A binder for this site on mitochondrial PGP phosphatase from Kickxellaceae faces a mixed chemical problem. The surface is largely helical, with leucine, proline and tryptophan lying among threonines and basic side chains, so a partner must cover greasy patches while leaving polar groups access to water or to hydrogen bonds.

Target sequence: MVQWFNAAGVRSVIEVVTRPRLLLPHMVVPDIRSLPLEVLQRRGIRFLVFDKDNCLTAPYSTHLHPPFATAWLRCKTLFPGRILVVSNSAGTKDDHAHSEAAAIERALGVPVLRHAVKKPGCAAEILEKLGQMACQAAGPGHIAVVGDRLATDIVLANKAHMLAIWTTEIIARKGDSAVAAALRQIEHRAYRVLRRAGIRAPPHESGIPDCAAAPSQKEAKQKNKTK

Starting nanobody (VHH) sequence: QLQLVESGGGLVQAGGSLRLSCTASGSPAAMGWFRQGPGKEREFVASINVYDGSTYYVDSVKGRFTISRDNAKNTLYLQMNSLKSEDTAVYYCAALPASPESTEVHWGKGTRVTVSS

A model of the two together, with the target as the first chain:
């Protein structure tokens, strides 16, 4: 067979075509400000695994998106020592000397995974890292993966029996690749088609139901015109 | 060097009100109130984003608690109305610094709130 085809990429496409449920999240939110962290904790979630670009930071930025400061404060205080960032650029072979991963770690104050296998295929590396961080085994029933990409983040979570949380709003289009933007549009359309066809995520140990969006805890200022 | 000093805790009867204050020395990007009841894990109460002024509340306090901030005084407030016995806890102020180089959480020492029934 011709060597210009990436065997891992071909395998991923075949797997998604044969198992379309892998593309479906358990929970859909606009962004991390809408994460129901108290509900997650009550349902047994102990670890959060975040995508970086368009989930925590603008593309190619190492700094937290400023509107997310309160959500990040909540995440770090409710899940101390239990947050991991996983990126298909930072911490991979594409990241020279892992310098991008180190910069992100300094800025976000949480570990960034160094991994040989890219999402959606890096579940074993995630489990190992979380276990090291917690000094005990990290079971998939206690792990939520939060990301903006179905084919990478959501498929990763579902294949690993982790909770799959999909963030649908991007932070910035500037700096985003045209390929990534196109794939995102295809993913949003695929989600709508699959949901309309009645396809749902594989069940998760937490019992958290598959839904189109999690309830939002809207700001009182935003909802009420008291002045 | 972000430092946080809470005040305003005390003993109050159920149905009563208290106002907590937290003065920051430095520039926060986000501030929030957290609480820890006896033998319980720390839980989120409310937060405010200094960037856009947006506020968030845990469901159990919505409609009863109001978070606000006086930017001139660099002071965060929590107005607690219709207090219940389950609101009894040590209340902590927490913040992220405004510096983009760090998101380390800074904590106050806490102020105790006791709601008697």
């Amino acid at each position: 067979m011709v060597q210009w085809f990436n065997a891992a990429g071909v395998r991923s496409v075949i797997e998604v075509v044969t198992r379309p449920r892998l593309l479906l999240p358990h929970m859909v939110v606009p962004d991390i400000r809408s994460l129901p962290l108290e509900v997650l904790q009550r349902r047994g979630i102990r670890f959060l695994v975040f995508d970086k670009d368009n989930c925590l930071t603008a593309p190619y930025s190492t700094h937290l998106h400023p509107p997310f400061a309160t959500a990040w404060l909540r995440c770090k205080t409710l899940f101390p020592g239990r947050i991991l960032v996983v990126s298909n650029s930072a911490g991979t072979k594409d990241d020279h000397a892992h310098s991008e991963a180190a910069a992100i770690e300094r800025a976000l104050g949480v570990p960034v995974l160094r991994h040989a296998v890219k999402k959606p295929g890096c579940a074993a590396e995630i489990l190992e890292k979380l276990g090291q961080m917690a000094c005990q085994a990290a079971g998939p029933g206690h792990i939520a993966v939060v990301g903006d990409r179905l084919a990478t983040d959501i498929v990763l979570a579902n294949k690993a029996h982790m909770l799959a949380i999909w963030t649908t709003e991007i932070i910035a289009r500037k700096g985003d690749s045209a390929v990534a933007a196109a794939l995102r549009q295809i993913e949003h359309r695929a989600y709508r088609v699959l949901r309309r066809a009645g396809i749902r995520a594989p069940p998760h140990e937490s019992g958290i139901p598959d839904c189109a969006a999690a309830p939002s805890q809207k700001e009182a200022k935003q909802k009420n015109k008291t002045k | 060097q972000l430092q946080l000093v809470e005040s305003g805790g005390g003993l109050v009867q159920a149905g009563g009100s208290l106002r907590l204050s937290c003065t920051a020395s430095g520039s926060p990007a986000a501030m929030g109130w957290f609480r820890q009841g006896p033998g319980k894990e720390r839980e989120f109460v409310a937060s405010i984003n200094v960037y856009d002024g947006s506020t968030y509340y845990v469901d159990s306090v919505k409609g009863r608690f109001t978070i606000s901030r006086d930017n001139a005084k660099n002071t965060l407030y929590l107005q607690m109305n219709s207090l219940k016995s389950e609101d009894t806890a040590v209340y902590y102020c927490a913040a992220l610094p405004a510096s983009p180089e760090s998101t380390e959480v800074h904590w106050g020492k806490g102020t105790r709130v006791t709601v008697s029934s």

All structures and binding outcomes here are computed predictions rather than laboratory observations. Residues are numbered sequentially along each chain, without an antibody numbering scheme. Each design makes one or more changes to the best binder so far, called the template.

Should P28V go into the affinity-maturation round?

Result: Optional; predicted binding seems unaffected, and the template keeps P28. Neither proline nor valine at this binder position makes a lasting contact with the target. Binder N49 picks up a contact with target T70, but exchanging proline's rigid ring for a branched side chain brings no clear benefit.

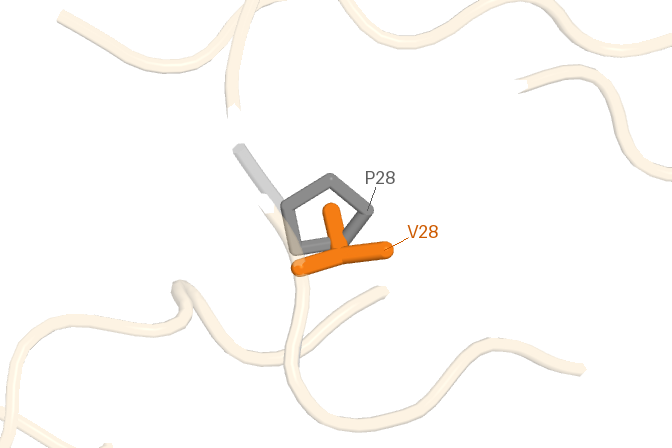
P28V is shown with the old side chain gray and the new one orange; target residues, blue in the close-ups, are too distant to appear here. Only one of the repeated predictions is pictured each time, with dashes for its possible hydrogen bonds; the text counts only contacts that most of the models share.

Give me a call on A30T: keep, cut, or indifferent?

Result: Cut; predicted binding worsens sharply. Binder A30 rests its methyl group against target A69 and T70. Threonine preserves those contacts, reaches target L73 and adds a hydrogen bond to T70, so the contacts alone do not explain the loss. A branched, polar side chain may be costly to fit so close to the helix.

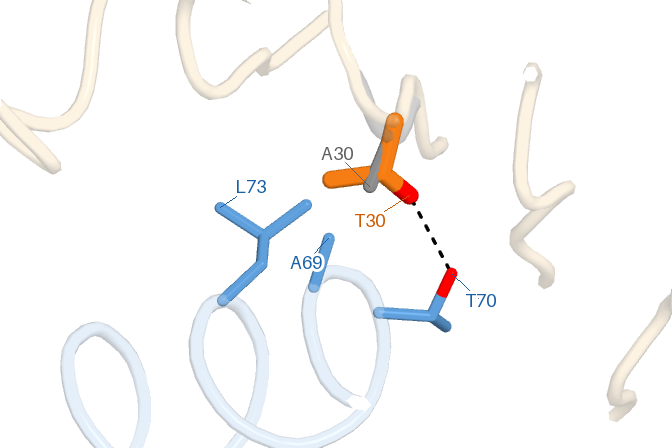
A30T is shown with target A69, T70 and L73.

Could you help me understand the effect of Y51G on how well the binder recognises the target?

Result: Predicted recognition improves, and Y51G enters the template. Binder Y51 lies against target P66, whereas glycine has no persistent target contact. Losing a contact does not itself explain a gain. Removing the ring, or allowing the backbone more freedom, may let the neighbouring binder residues settle better against the helix.

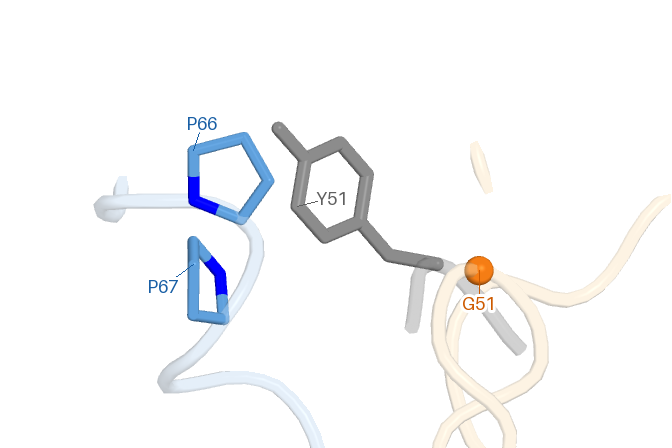
Y51G is shown with target P66 and P67.

How would T103F change the interaction with the target?

Result: It is predicted to weaken it greatly, so T103 stays. This binder residue, in the long CDR3 loop, nestles against target L64, W72 and L108 and forms hydrogen bonds with W72, K76 and the backbone of A107 and L108. Phenylalanine touches L64, A107 and L108 but loses W72, and of the hydrogen bonds only that from its backbone to K76 survives. The ring is probably too bulky to sit where threonine does.

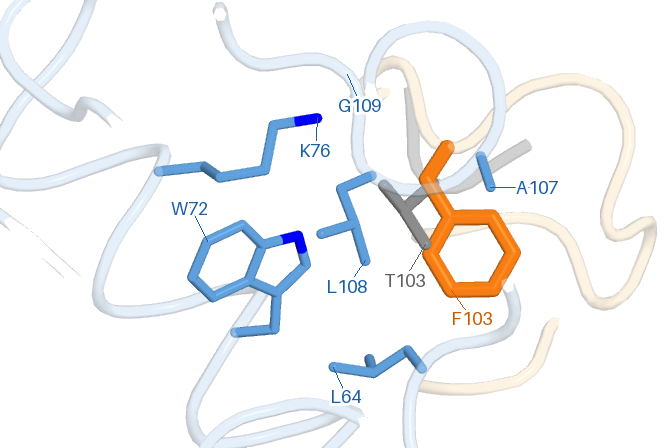
T103F is shown with target L64, W72, K76, A107, L108 and G109.

Can G32P+I48L be regarded as beneficial for engagement of the target?

Result: No, it is predicted to be highly detrimental, and neither change is kept. In the template, binder G32 grazes target L73 and binder I48 grazes target T70. The new design cannot be placed reliably on the target. Proline could distort the binder strand by restricting its backbone and removing an amide hydrogen, but the effects of the two changes cannot be separated.

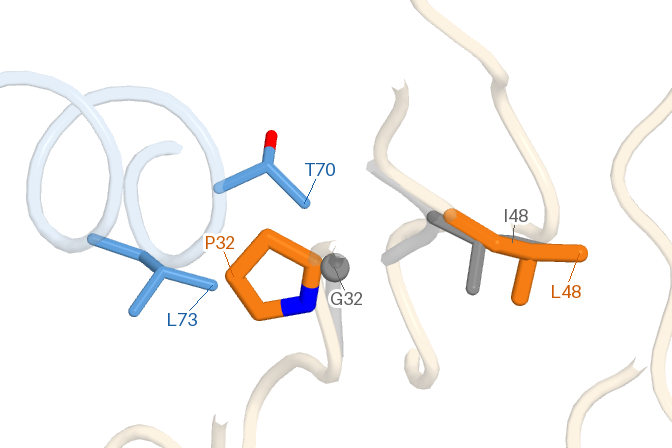
G32P+I48L is laid onto the template's pose beside target T70 and L73.

Does the E104W design retain less affinity for the target than the template?

Result: Yes, it retains far less predicted affinity and is set aside. Binder position 104 only brushes target K76, whether it holds glutamate or tryptophan. The difference appears next door, where binder T103 gains packing against target A107 but loses its contact with L64 and both its packing and its hydrogen bond with W72. The large indole may shift the loop and unseat its neighbour.

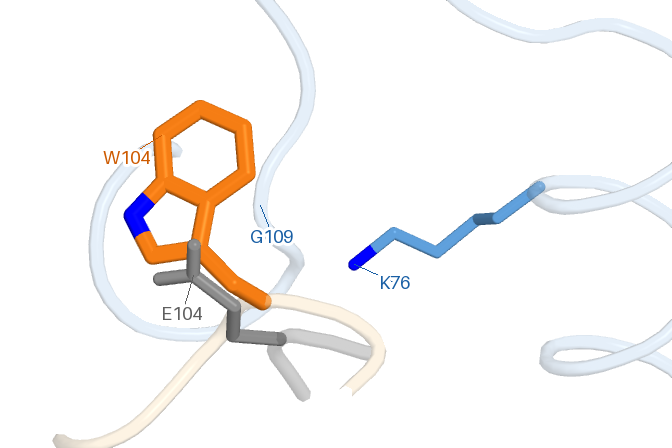
E104W is shown with target K76 and G109.

Should E101K go into the affinity-maturation round?

Result: No; it seems to undermine predicted binding, so E101 stays. This binder glutamate lightly touches target H63, R106 and A107, and lysine keeps only the faint contacts with R106 and A107. Placing a positive charge near the target's arginine is a plausible penalty, although the glutamate has no steady salt bridge to lose.

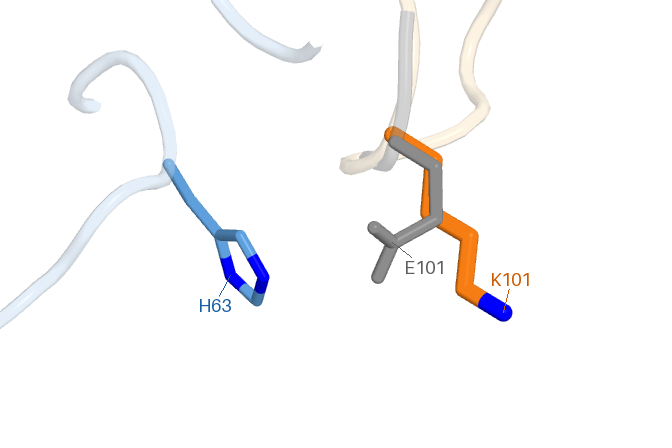
E101K is shown with target H63.

Give me a call on T103L: keep, cut, or indifferent?

Result: Keep; predicted binding improves, and T103L joins Y51G in the template. Binder L103 gives up the hydrogen bonds of threonine's hydroxyl but still fits against target L64, W72 and L108, and its backbone remains bonded to K76 and A107. Elsewhere, binder F44 loses contact with target L78, and binder L96 with target A69. The gain despite these losses suggests that filling this hydrophobic pocket is worth more than the hydroxyl, provided the backbone stays in place.

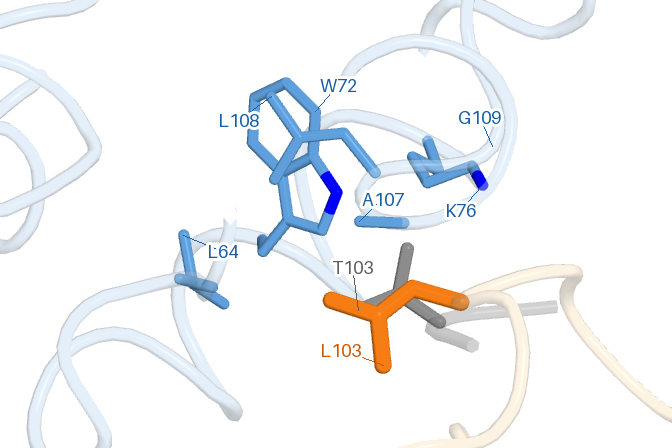
T103L is shown with target L64, W72, K76, A107, L108 and G109.

What effect does I48L+S99K have on how well the binder recognises the target?

Result: Predicted recognition suffers badly, and the template stands. Binder position 48 skims target T70 with either side chain. Binder S99 has a slight contact with target H63 that lysine lacks, and binder F34 comes away from target L73. Leucine might disturb the framework packing, or lysine might suit this fairly basic site poorly; neither change is tested alone.

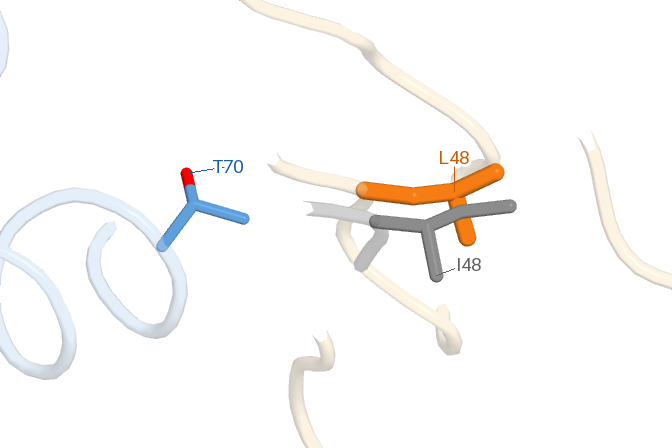
The I48L change is shown with target T70.

How would E101D change the interaction with the target?

Result: It likely wouldn't change its predicted strength, and the template keeps E101. The binder's glutamate now only grazes target A107, while the shorter aspartate forms a hydrogen bond to target H63. An exposed hydrogen bond often gains little because water is an equally good partner. Together with E101K, this suggests that charge matters more here than length.

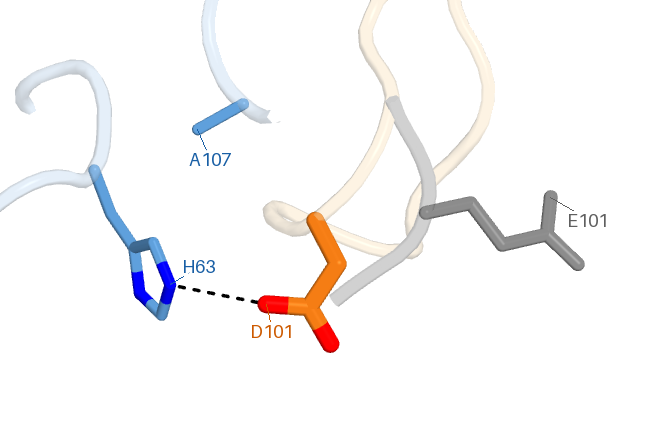
E101D is shown with target H63 and A107.

Can L103I be regarded as beneficial for engagement of the target?

Result: No, it is strongly detrimental in the prediction, so L103 stays. Isoleucine keeps the binder's backbone hydrogen bond to target K76 but loses the one to A107, and it lies against R106 and G109 instead of L64, W72 and L108. A new contact between binder A30 and target L73 does not compensate. Leucine and isoleucine are the same size, which points to shape. Threonine also branches near the backbone and does fit, so the trouble is probably that branching combined with extra bulk.

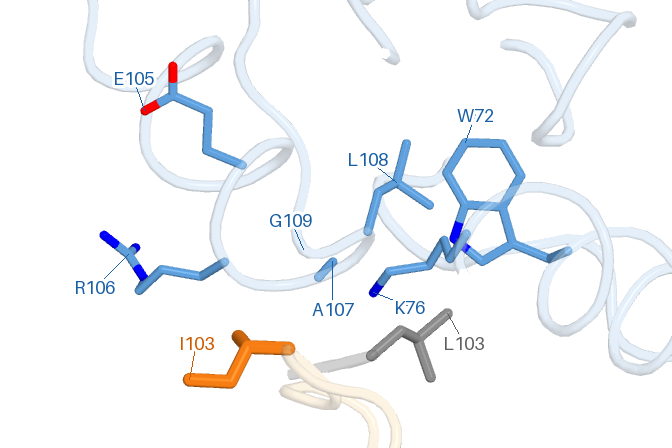
L103I is shown with target W72, K76 and E105 through G109.

Does the A30F design retain less affinity for the target than the template?

Result: Yes, its predicted affinity is far lower, and it is dropped. Binder A30 sits directly against target A69 and T70, and with phenylalanine there, no dependable bound arrangement emerges. The likely reason is that an aromatic ring cannot fit a gap suited to a methyl group.

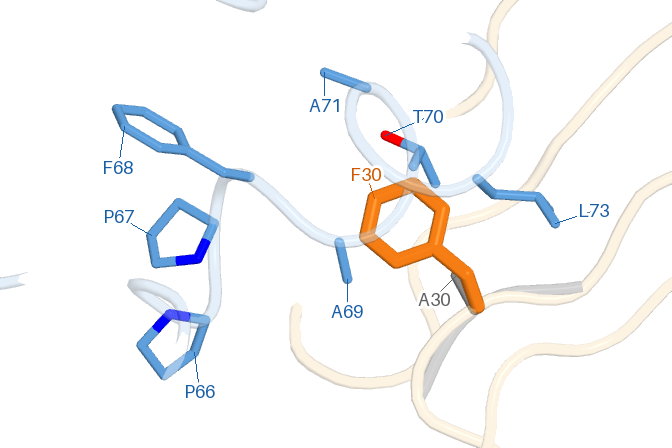
A30F is laid onto the template's pose beside target P66 through A71 and L73.

Should N49V go into the affinity-maturation round?

Result: No; it seems to undermine predicted binding severely, so N49 stays. The binder's asparagine donates a hydrogen bond to the backbone of target P66. Valine's side chain cannot do this, and the design's placement becomes uncertain. That polar link may help to position the binder along the helix, though valine's branched shape could also contribute.

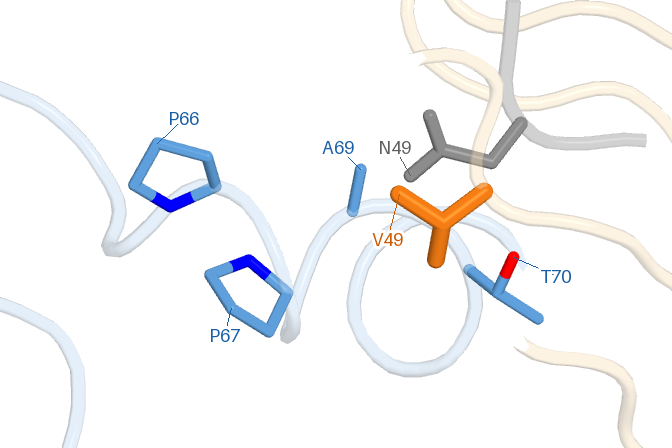
N49V is shown with target P66, P67, A69 and T70.

Give me a call on S99N+L103F: keep, cut, or indifferent?

Result: Cut; predicted binding is much worse. Binder N99 lacks serine's light touch on target H63. Binder F103 contacts only target G109, giving up leucine's packing with L64, W72 and L108 and its backbone hydrogen bonds to K76 and A107. The resemblance to T103F casts suspicion on the ring, but S99N may share the blame.

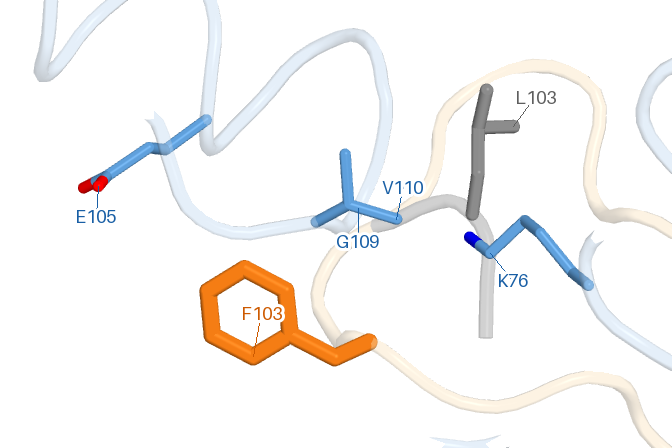
L103F is shown with the old binder laid onto the new pose, beside target K76, E105, G109 and V110.

Could you help me understand the effect of A30I on how well the binder recognises the target?

Result: Predicted recognition suffers greatly, and A30 stays. Where the binder's alanine fits against target A69 and T70, isoleucine leaves no trustworthy model of the complex. Polar, aromatic and aliphatic replacements all fare poorly here, and all are larger than alanine, so lack of room is the simplest inference.

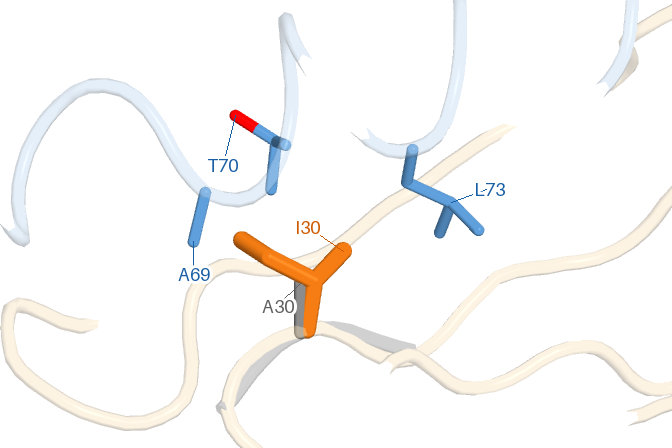
A30I is laid onto the template's pose beside target A69, T70 and L73.

How would S102N+E104Q change the interaction with the target?

Result: It is predicted to strengthen it, and both changes enter the template. Binder S102 forms a hydrogen bond to the backbone of target R106, whereas asparagine only brushes R106 and A107. Binder Q104, like glutamate, lightly touches target K76 and G109. Elsewhere, binder F44 regains target L78 and binder E101 settles against target H63. These polar changes on either side of binder L103 may adjust how the loop sits, but neither can be credited alone.

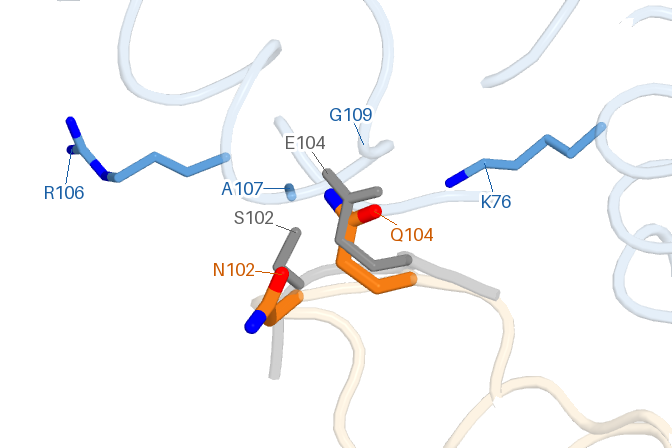
S102N+E104Q is shown with target K76, R106, A107 and G109.

Can G32R be regarded as beneficial for engagement of the target?

Result: No, it is predicted to be very detrimental, and G32 stays. The binder's glycine lies just within reach of target L73, and the arginine design finds no reliable position on the target. A long, charged side chain probably has neither room nor a suitable partner beside that leucine.

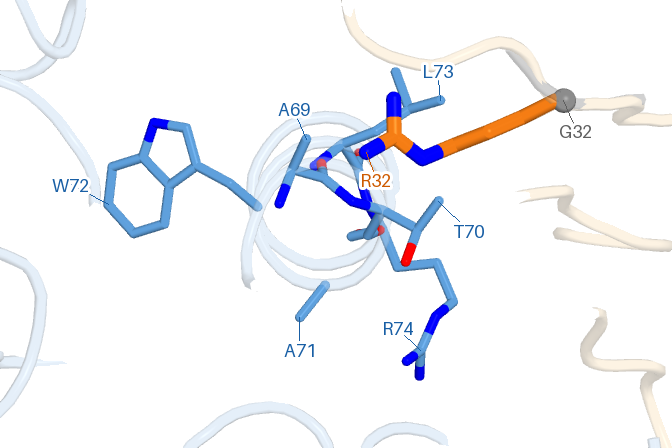
G32R is laid onto the template's pose beside target A69 through R74.

The best design overall carries Y51G+S102N+T103L+E104Q. It is predicted to bind far better than the starting nanobody, and its interface is modelled with confidence.

Final sequence: QLQLVESGGGLVQAGGSLRLSCTASGSPAAMGWFRQGPGKEREFVASINVGDGSTYYVDSVKGRFTISRDNAKNTLYLQMNSLKSEDTAVYYCAALPASPENLQVHWGKGTRVTVSS

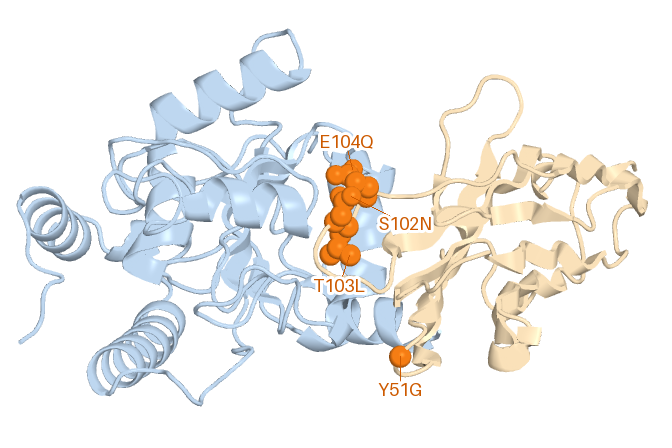
The whole final complex is shown with the target pale blue, the binder pale orange and the side chains that differ from the start as orange spheres.

The predictions favor a binder that lays hydrophobic side chains along the target helix bearing W72, L73 and T77. Binder F34, L96, V105 and W107 cover these residues, while binder F44 meets target R74 and L78, and binder S47 and Y56 meet target T70. None of these binder positions is varied, so their ideal side chains remain unknown. At binder position 103, leucine is the preferred fit against target L64, W72 and L108, with its backbone bonded to K76 and A107. Threonine serves less well, and isoleucine and phenylalanine are best avoided.

Close to the helix, the predictions favor small binder residues, namely A30, G51 and probably G32, along with N49 to bond to the backbone of target P66. At the rim they favor an acidic side chain at binder position 101 and the neutral, polar pair N102 and Q104. They argue against added bulk at 30, arginine at 32, valine at 49, lysine at 101 and tryptophan at 104. On this surface, a side chain that preserves the overall fit is expected to do better than one that merely adds a contact.